# A Minibinder on the Surface of a Bacillota Aldo/Keto Reductase

The surface covered by the binder is rich in methionine, with hydrophobic loops running beside a helix and lysines along one edge. It belongs to an aldo/keto reductase from Bacillota, and the 91-residue minibinder meets it mainly through helices 1 and 2.

Target sequence: MSFHDKADVLDMILTENPDIEVVQIQFNYVDYEDPAIQSKACYEVCRKHNKSVIVMEPVKGSNLVNLPKEAKAVYDKLGTMSYASYALRFAVGFDGMMMVLSGMSDMNQMKDNLSFMKDFQPLSLKEQEAVKQVTEISLYALRSDFILNFCVL

Starting binder: GRRDRDDDDVRFLVALIQSFAAANPDDPDRAREFVREAFDVYDIRASDDEVEEAAERALVAARRMRDGDPGLLESLDPTRDLLRRLYRRSR

Computed backbone of the complex, before any changes:
């Protein structure tokens, strides 16, 4: 089941439909605490009902690969891992994540994914802090664009 | 430990192969190509027939997911069982 609403609606659906085995949710580190998407809360509802999760948009339509320069600088200080690695390692590091629906049709991208999923390392504390900083940079840029567009109108 | 790492390897091997099949449900040549690459990275020794079988099982599950067929989790068991067996044989 592909789900695109708030966590309390998901909780009701899974309660009323116990035969649902797997839930597809939008899940990435920018949407994790987003009040509209609620990736964290939806994930917690899935786990409460013991449902497996399919991750949609782990790189948020490539926005977590094609980062603003300031966000790239945050990750570049950590080392040489790809920007995609932080997003995918964030998403698959949660229990019950069975699949990832991402642009995995490119063999070079898939080779990169294999390289950091083999001998998987969860995000370190330093990497988690970097992800938080990149999230804040990304959310600020989106809010600034919205304010500017609204003020022009 | 070593057992936790082996369980993680099998889990992510299954997840990546199944995810690639789901993205390419009508392209068995690409599924086999990815399976070969994944087996190389995970140091899995497999025959061409075993590569083809892994790709085929993953594509069956991927097509059921695309079509909304019931029993998706059960359809993943053959893929998981095969991949776990090949992984452990190659240790």
């Amino acid at each position: 089941m592909s789900f695109h609403d708030k966590a309390d609606v998901l909780d009701m659906i899974l309660t009323e439909n116990p035969d649902i085995e797997v839930v597809q949710i939008q899940f990435n580190y920018v949407d994790y605490e987003d009040p509209a998407i609620q990736s964290k809360a939806c994930y917690e509802v899935c786990r409460k009902h013991n449902k497996s999760v399919i991750v949609m948009e782990p790189v948020k339509g490539s926005n977590l690969v094609n980062l603003p320069k300031e966000a790239k600088a945050v990750y570049d200080k950590l080392g040489t891992m790809s920007y995609a690695s932080y997003a995918l390692r964030f998403a698959v590091g949660f229990d019950g994540m069975m699949m990832v629906l991402s642009g995995m049709s490119d063999m070079n991208q898939m080779k990169d994914n294999l390289s950091f999923m083999k001998d998987f390392q969860p995000l370190s504390l330093k990497e988690q802090e970097a992800v938080k900083q990149v999230t804040e940079i990304s959310l600020y840029a989106l809010r600034s664009d919205f304010i500017l567009n609204f003020c022009v109108l | 430990g070593r057992r936790d790492r082996d369980d993680d390897d099998v889990r992510f091997l299954v997840a990546l192969i199944q995810s690639f099949a789901a993205a390419n449900p009508d392209d068995p040549d690409r599924a086999r190509e990815f399976v070969r690459e994944a087996f190389d990275v995970y140091d899995i020794r497999a025959s061409d027939d075993e590569v083809e079988e892994a790709a085929e099982r993953a594509l069956v599950a991927a097509r059921r997911m695309r079509d909304g067929d019931p029993g998706l989790l059960e359809s993943l068991d053959p893929t998981r069982d095969l991949l776990r067996r090949l992984y452990r044989r190659s240790r």

Every structure and binding outcome described here is computed, not measured. Each design makes substitutions in the parent, the best binder so far, and is compared with it.

## The helix 1 and helix 2 face

The first design carries p.Val41Ile in helix 2, where valine rests against target Leu114 and Lys118. Predicted binding is essentially unaffected. Isoleucine keeps Leu114 but loses Lys118, so its extra carbon appears to add little. The parent stays.

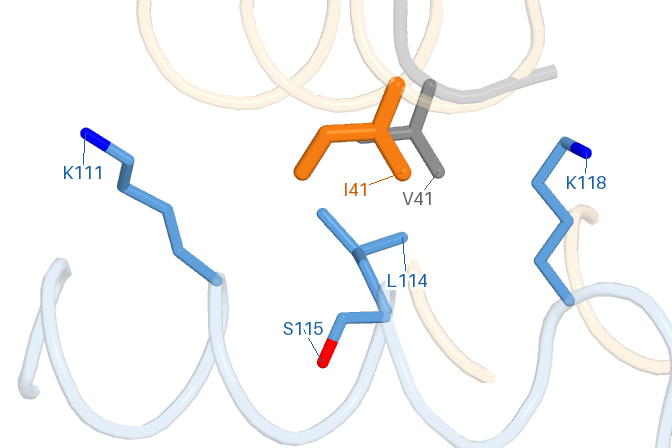
The p.Val41Ile site near target Leu114 and Lys118, with the old side chain gray, the new one orange and target residues blue. Dashes in these pictures mark polar contacts in a single prediction; the text counts only contacts that most of the models share.

In helix 1, p.Phe12Tyr alters a ring lying on target Val92, Met117 and Phe120. When it is modeled, the complex is about as stable as before. Tyrosine has the same partners, and its hydroxyl finds no evident role.

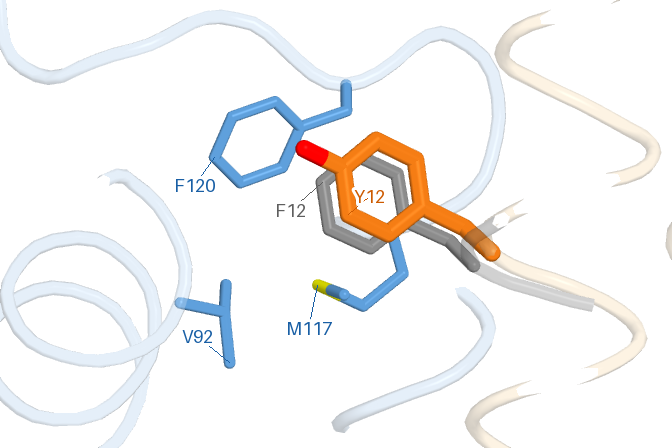
The p.Phe12Tyr site with target Val92, Met117 and Phe120.

Next, p.Phe34Tyr accompanies p.Val41Phe. The original phenylalanine touches target Met107, Met110 and Leu114, and the valine touches Leu114 and Lys118. Introducing both greatly decreases predicted affinity, and no reliable binding pose emerges. A buried hydroxyl or a crowded ring could be responsible, but the pair cannot be separated.

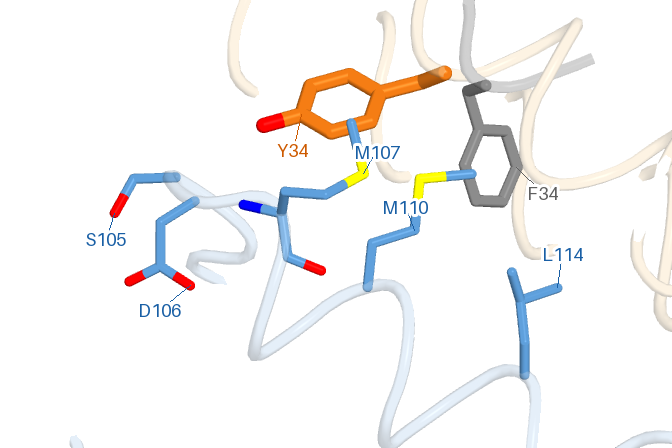
The p.Phe34Tyr site with target Met107, Met110 and Leu114.

Another design combines p.Glu37Asp and p.Ala38Ile, replacing residues that both contact target Leu114, with the glutamate also against Lys111. The pair is a predicted loss for binding. The pose shifts: aspartate retains Leu114 and forms a salt bridge to Lys111, while isoleucine finds no lasting partner. Added bulk may displace the helix, although either substitution could contribute.

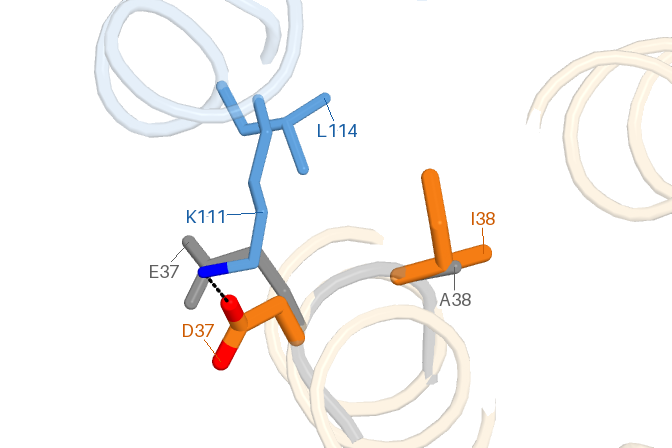
The p.Glu37Asp and p.Ala38Ile sites near target Lys111 and Leu114, with the old binder laid onto the new pose.

## The central loop and neighboring helix

The substitution p.Ser19Gly removes a helix 1 serine that hydrogen-bonds to the backbone of target Val100. This variant is predicted to be a better binder and becomes the parent. Glycine only grazes target Met99, Val100 and Leu101, but binder Phe34 trades Met107 for Met104, and binder Leu76 gains Met99. Removing the side chain may let the surfaces settle together, outweighing the lost bond.

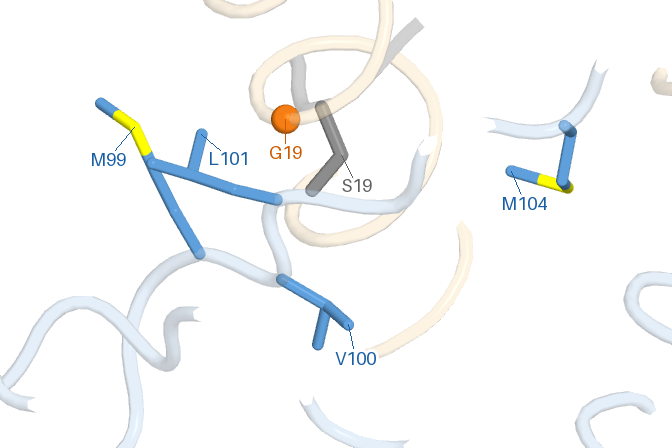
The p.Ser19Gly site with target Met99, Val100, Leu101 and Met104.

With p.Glu37Arg, the charge is reversed on a side chain lying along target Met107, Lys111 and Leu114. This lowers predicted affinity. Arginine keeps those contacts but brings its bulky, positive guanidinium group near Lys111, plausibly a poor fit in that spot.

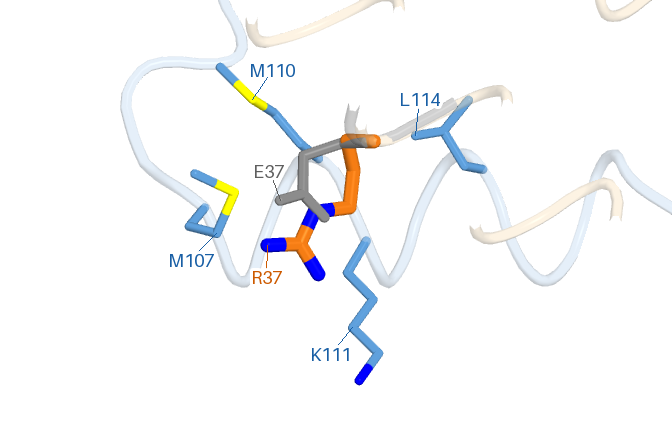
The p.Glu37Arg site with target Met107, Lys111 and Leu114.

In helix 1, p.Leu16Val shortens a residue resting on target Leu114 and Met117. Predicted binding suffers. Valine touches both, but binder Phe20 loses target Met104, and new polar contacts elsewhere do not compensate. The shorter side chain probably fills this hydrophobic space less well.

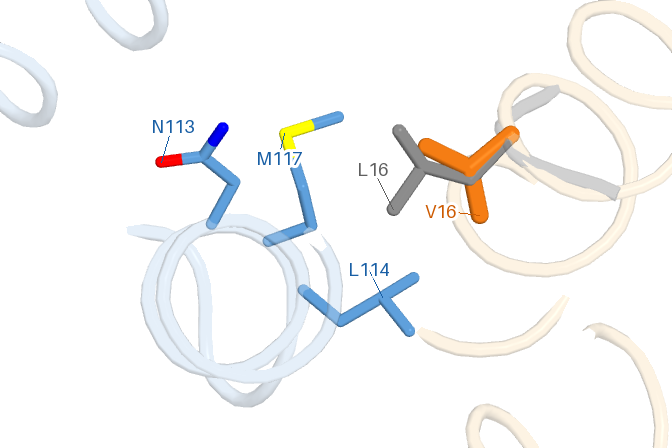
The p.Leu16Val site with target Asn113, Leu114 and Met117.

The adjacent substitution, p.Ala15Ile, enlarges a residue that scarcely reaches target Met98, Met99 and Val100. In the model, the complex is stabilized. Isoleucine now nestles against these residues, apparently filling space that alanine leaves empty. This design becomes the parent.

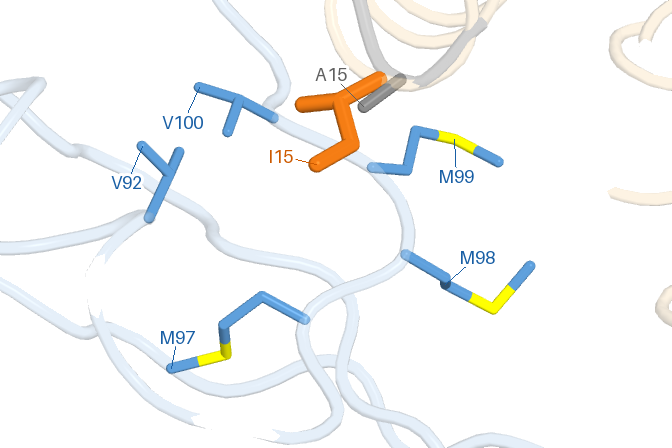
The p.Ala15Ile site with target Val92 and Met97 through Val100.

## The charged rim and the methionine loop

The design with p.Glu37Lys again replaces the glutamate beside target Met107, Lys111 and Leu114. Predicted affinity is about unchanged, and the parent stays. Lysine preserves the packing, suggesting that a long, flexible chain matters more here than negative charge. Its tip may avoid Lys111 more easily than arginine's does.

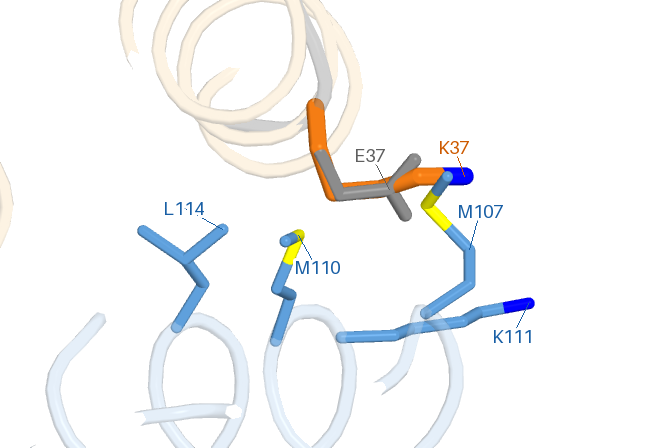
The p.Glu37Lys site with target Met107, Lys111 and Leu114.

In helix 1, p.Asp9Gly removes an aspartate that hydrogen-bonds to the backbone of target Asp119 while sitting near its negative charge. The substitution is predicted to be binding-neutral. Glycine makes no persistent contact, but binder Val41 and Asp43 gain polar interactions with target Lys118. These, and relief from repulsion, may offset the lost bond.

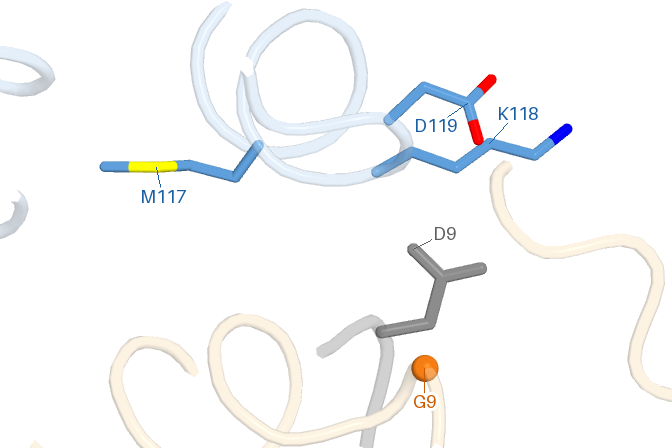
The p.Asp9Gly site with target Met117, Lys118 and Asp119.

Next, p.Ile15Leu joins p.Glu37Asp. The isoleucine contacts target Met98, Met99 and Val100, and the glutamate contacts Met107, Lys111 and Leu114. This variant is predicted to bind worse than the parent. Leucine adds Val92, whereas aspartate only brushes Met107 and Leu114, and binder Phe20, Arg30 and Phe34 lose target Met104. This design alone cannot apportion the loss.

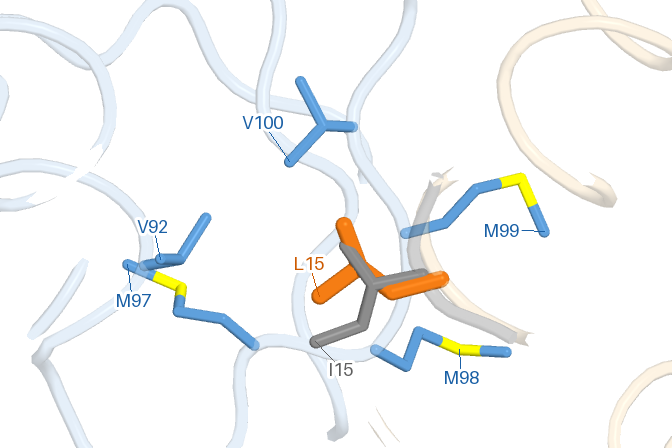
The p.Ile15Leu site with target Val92 and Met97 through Val100.

The following design takes p.Ile15Leu alone, at the same contact with target Met98, Met99 and Val100. The binder is expected to keep its affinity. Leucine again adds Val92, so either branched hydrophobe seems suitable. The preceding loss therefore points toward Asp37, which is probably too short to pack well. The parent retains Ile15.

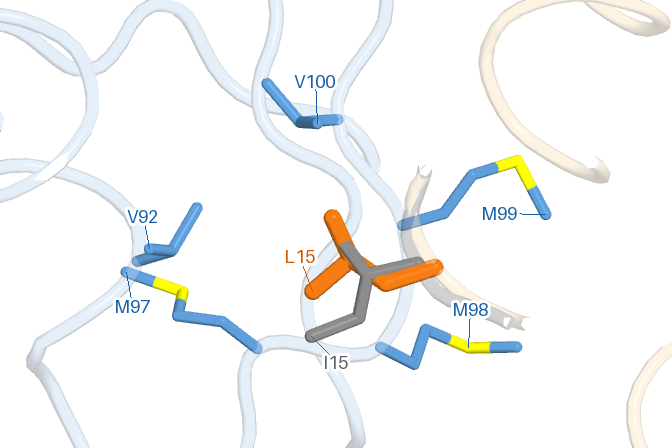
The lone p.Ile15Leu substitution with target Val92 and Met97 through Val100.

## The helix 4 flank

The substitution p.Leu73Val trims a side chain resting on target Glu21, Val22 and Met98. Computed binding is essentially unaffected. Valine only skims these residues and Ser52, and binder Ile15 loses Met98, suggesting that close packing on this flank is dispensable. Leu73 remains.

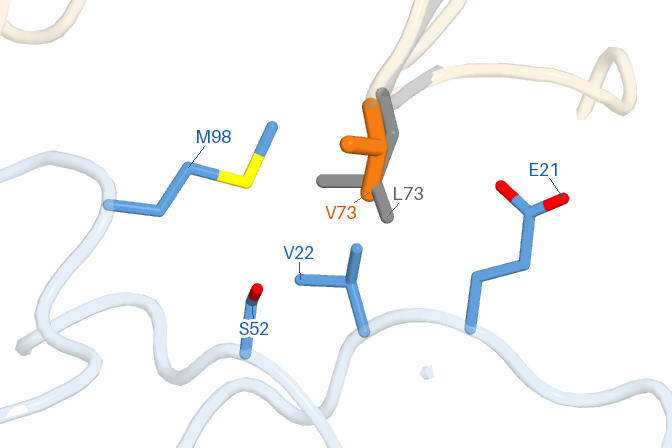
The p.Leu73Val site with target Glu21, Val22, Ser52 and Met98.

## Around target Met117 and Val92

One design pairs p.Phe12Ala with p.Leu16Ile. The phenylalanine covers target Val92, Met117 and Phe120, and the leucine touches Leu114 and Met117. When both substitutions are modeled, the complex is stabilized, and this design becomes the parent. Alanine keeps Met117 and Phe120, while isoleucine contacts Met104, Asn113 and Met117. Target Val92 now packs against binder Ile15 and accepts a backbone hydrogen bond from binder Arg11. Helix 1 may seat more closely, though neither substitution can be credited alone.

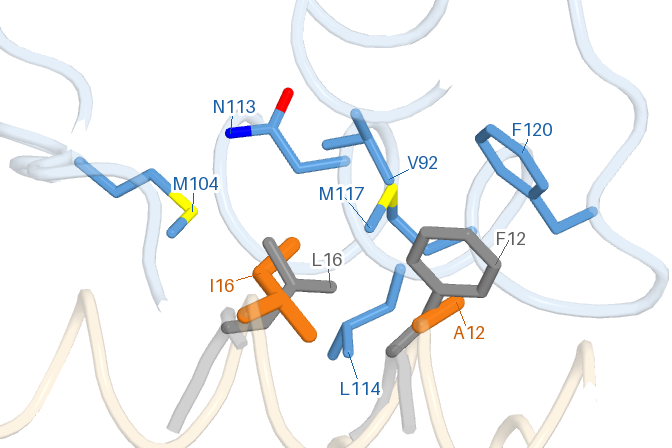
The p.Phe12Ala and p.Leu16Ile sites with target Val92, Met104, Asn113, Leu114, Met117 and Phe120.

On this parent, p.Val41Ile again enlarges the valine beside target Leu114 and Lys118. This time it decreases predicted affinity. Isoleucine packs against Lys111 and Leu114, and its backbone bonds to Lys118, but binder Ile16 loses target Met104 and Asn113, and binder Phe20 also loses Met104. The repacked interface seems less tolerant of bulk here.

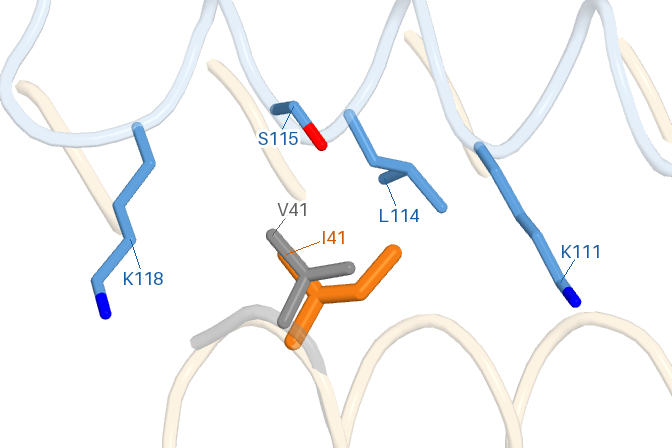
The p.Val41Ile site with target Lys111, Leu114, Ser115 and Lys118.

With p.Asp9Thr, threonine replaces the aspartate bonded to the backbone of target Asp119. It is a large predicted loss for binding. Threonine has no stable target contact, and binder Ile16, Phe34 and Glu37 each lose some packing. Glycine also gives up the bond without penalty in an earlier parent, so the contacts do not readily explain the size of this loss.

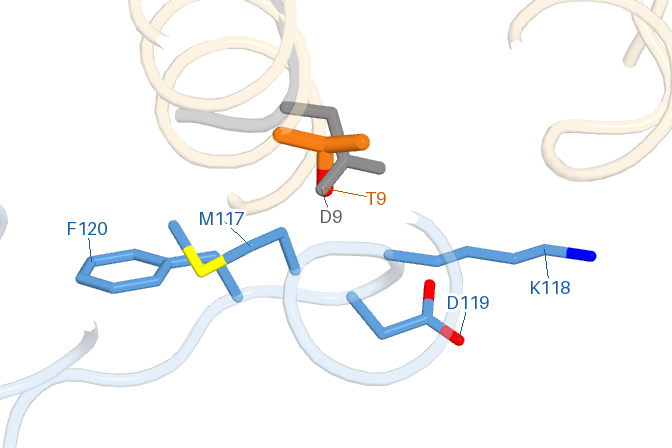
The p.Asp9Thr site with target Met117 through Phe120.

The substitution p.Ile15Lys replaces a side chain now lying on target Val92, Met99 and Val100. The variant is predicted to be a far worse binder than the parent. Lysine touches Met98 and bonds to the Met97 backbone, while binder Arg11 loses its bonds to target Val92 and Phe94. The charged chain probably turns away from the hydrophobic patch, leaving it poorly covered.

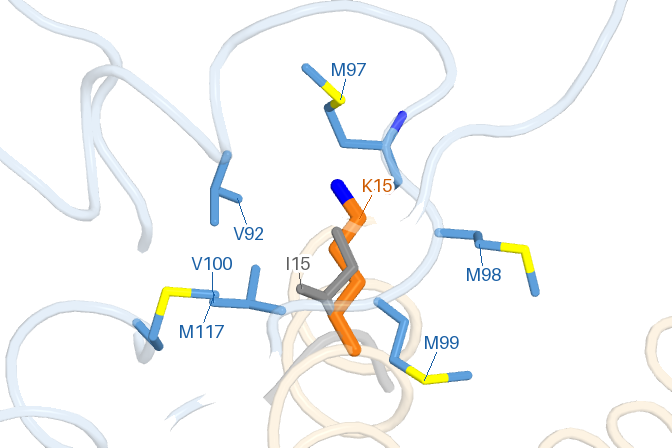
The p.Ile15Lys site with target Val92, Met97 through Val100, and Met117.

## What the surface favors

The best design carries p.Phe12Ala, p.Ala15Ile, p.Leu16Ile and p.Ser19Gly. It is predicted to bind far better than the starting binder, with a confidently modeled interface.

Final binder: GRRDRDDDDVRALVIIIQGFAAANPDDPDRAREFVREAFDVYDIRASDDEVEEAAERALVAARRMRDGDPGLLESLDPTRDLLRRLYRRSR

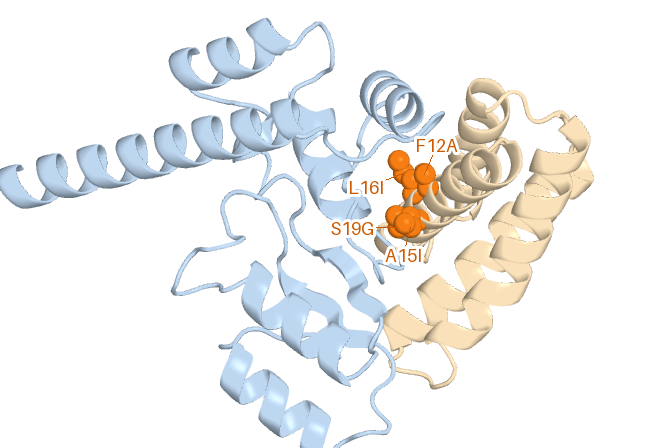
The final complex, with the target pale blue, the binder pale orange and side chains differing from the start as orange spheres.

The predictions favor a closely fitted hydrophobic face on binder helix 1. Position 15 calls for isoleucine or leucine against target Val92, Met99 and Val100, and position 19 does better with glycine than serine. Ala12 and Ile16 are favored as a pair over target Met117.

Binder Phe20 and Phe34 cover target Met104 and Met110, while Ala38 and Val41 lie against Leu114. Position 37 suits a long, flexible glutamate or lysine. Binder Arg11, Arg30 and Tyr42 hydrogen-bond to the target backbone, although their roles are untested.

The models argue against lysine at binder position 15, threonine at 9, valine at 16, arginine and probably aspartate at 37, and added bulk at 41 once helix 1 is repacked. They also disfavor Tyr34 combined with Phe41, and Ile38 combined with Asp37.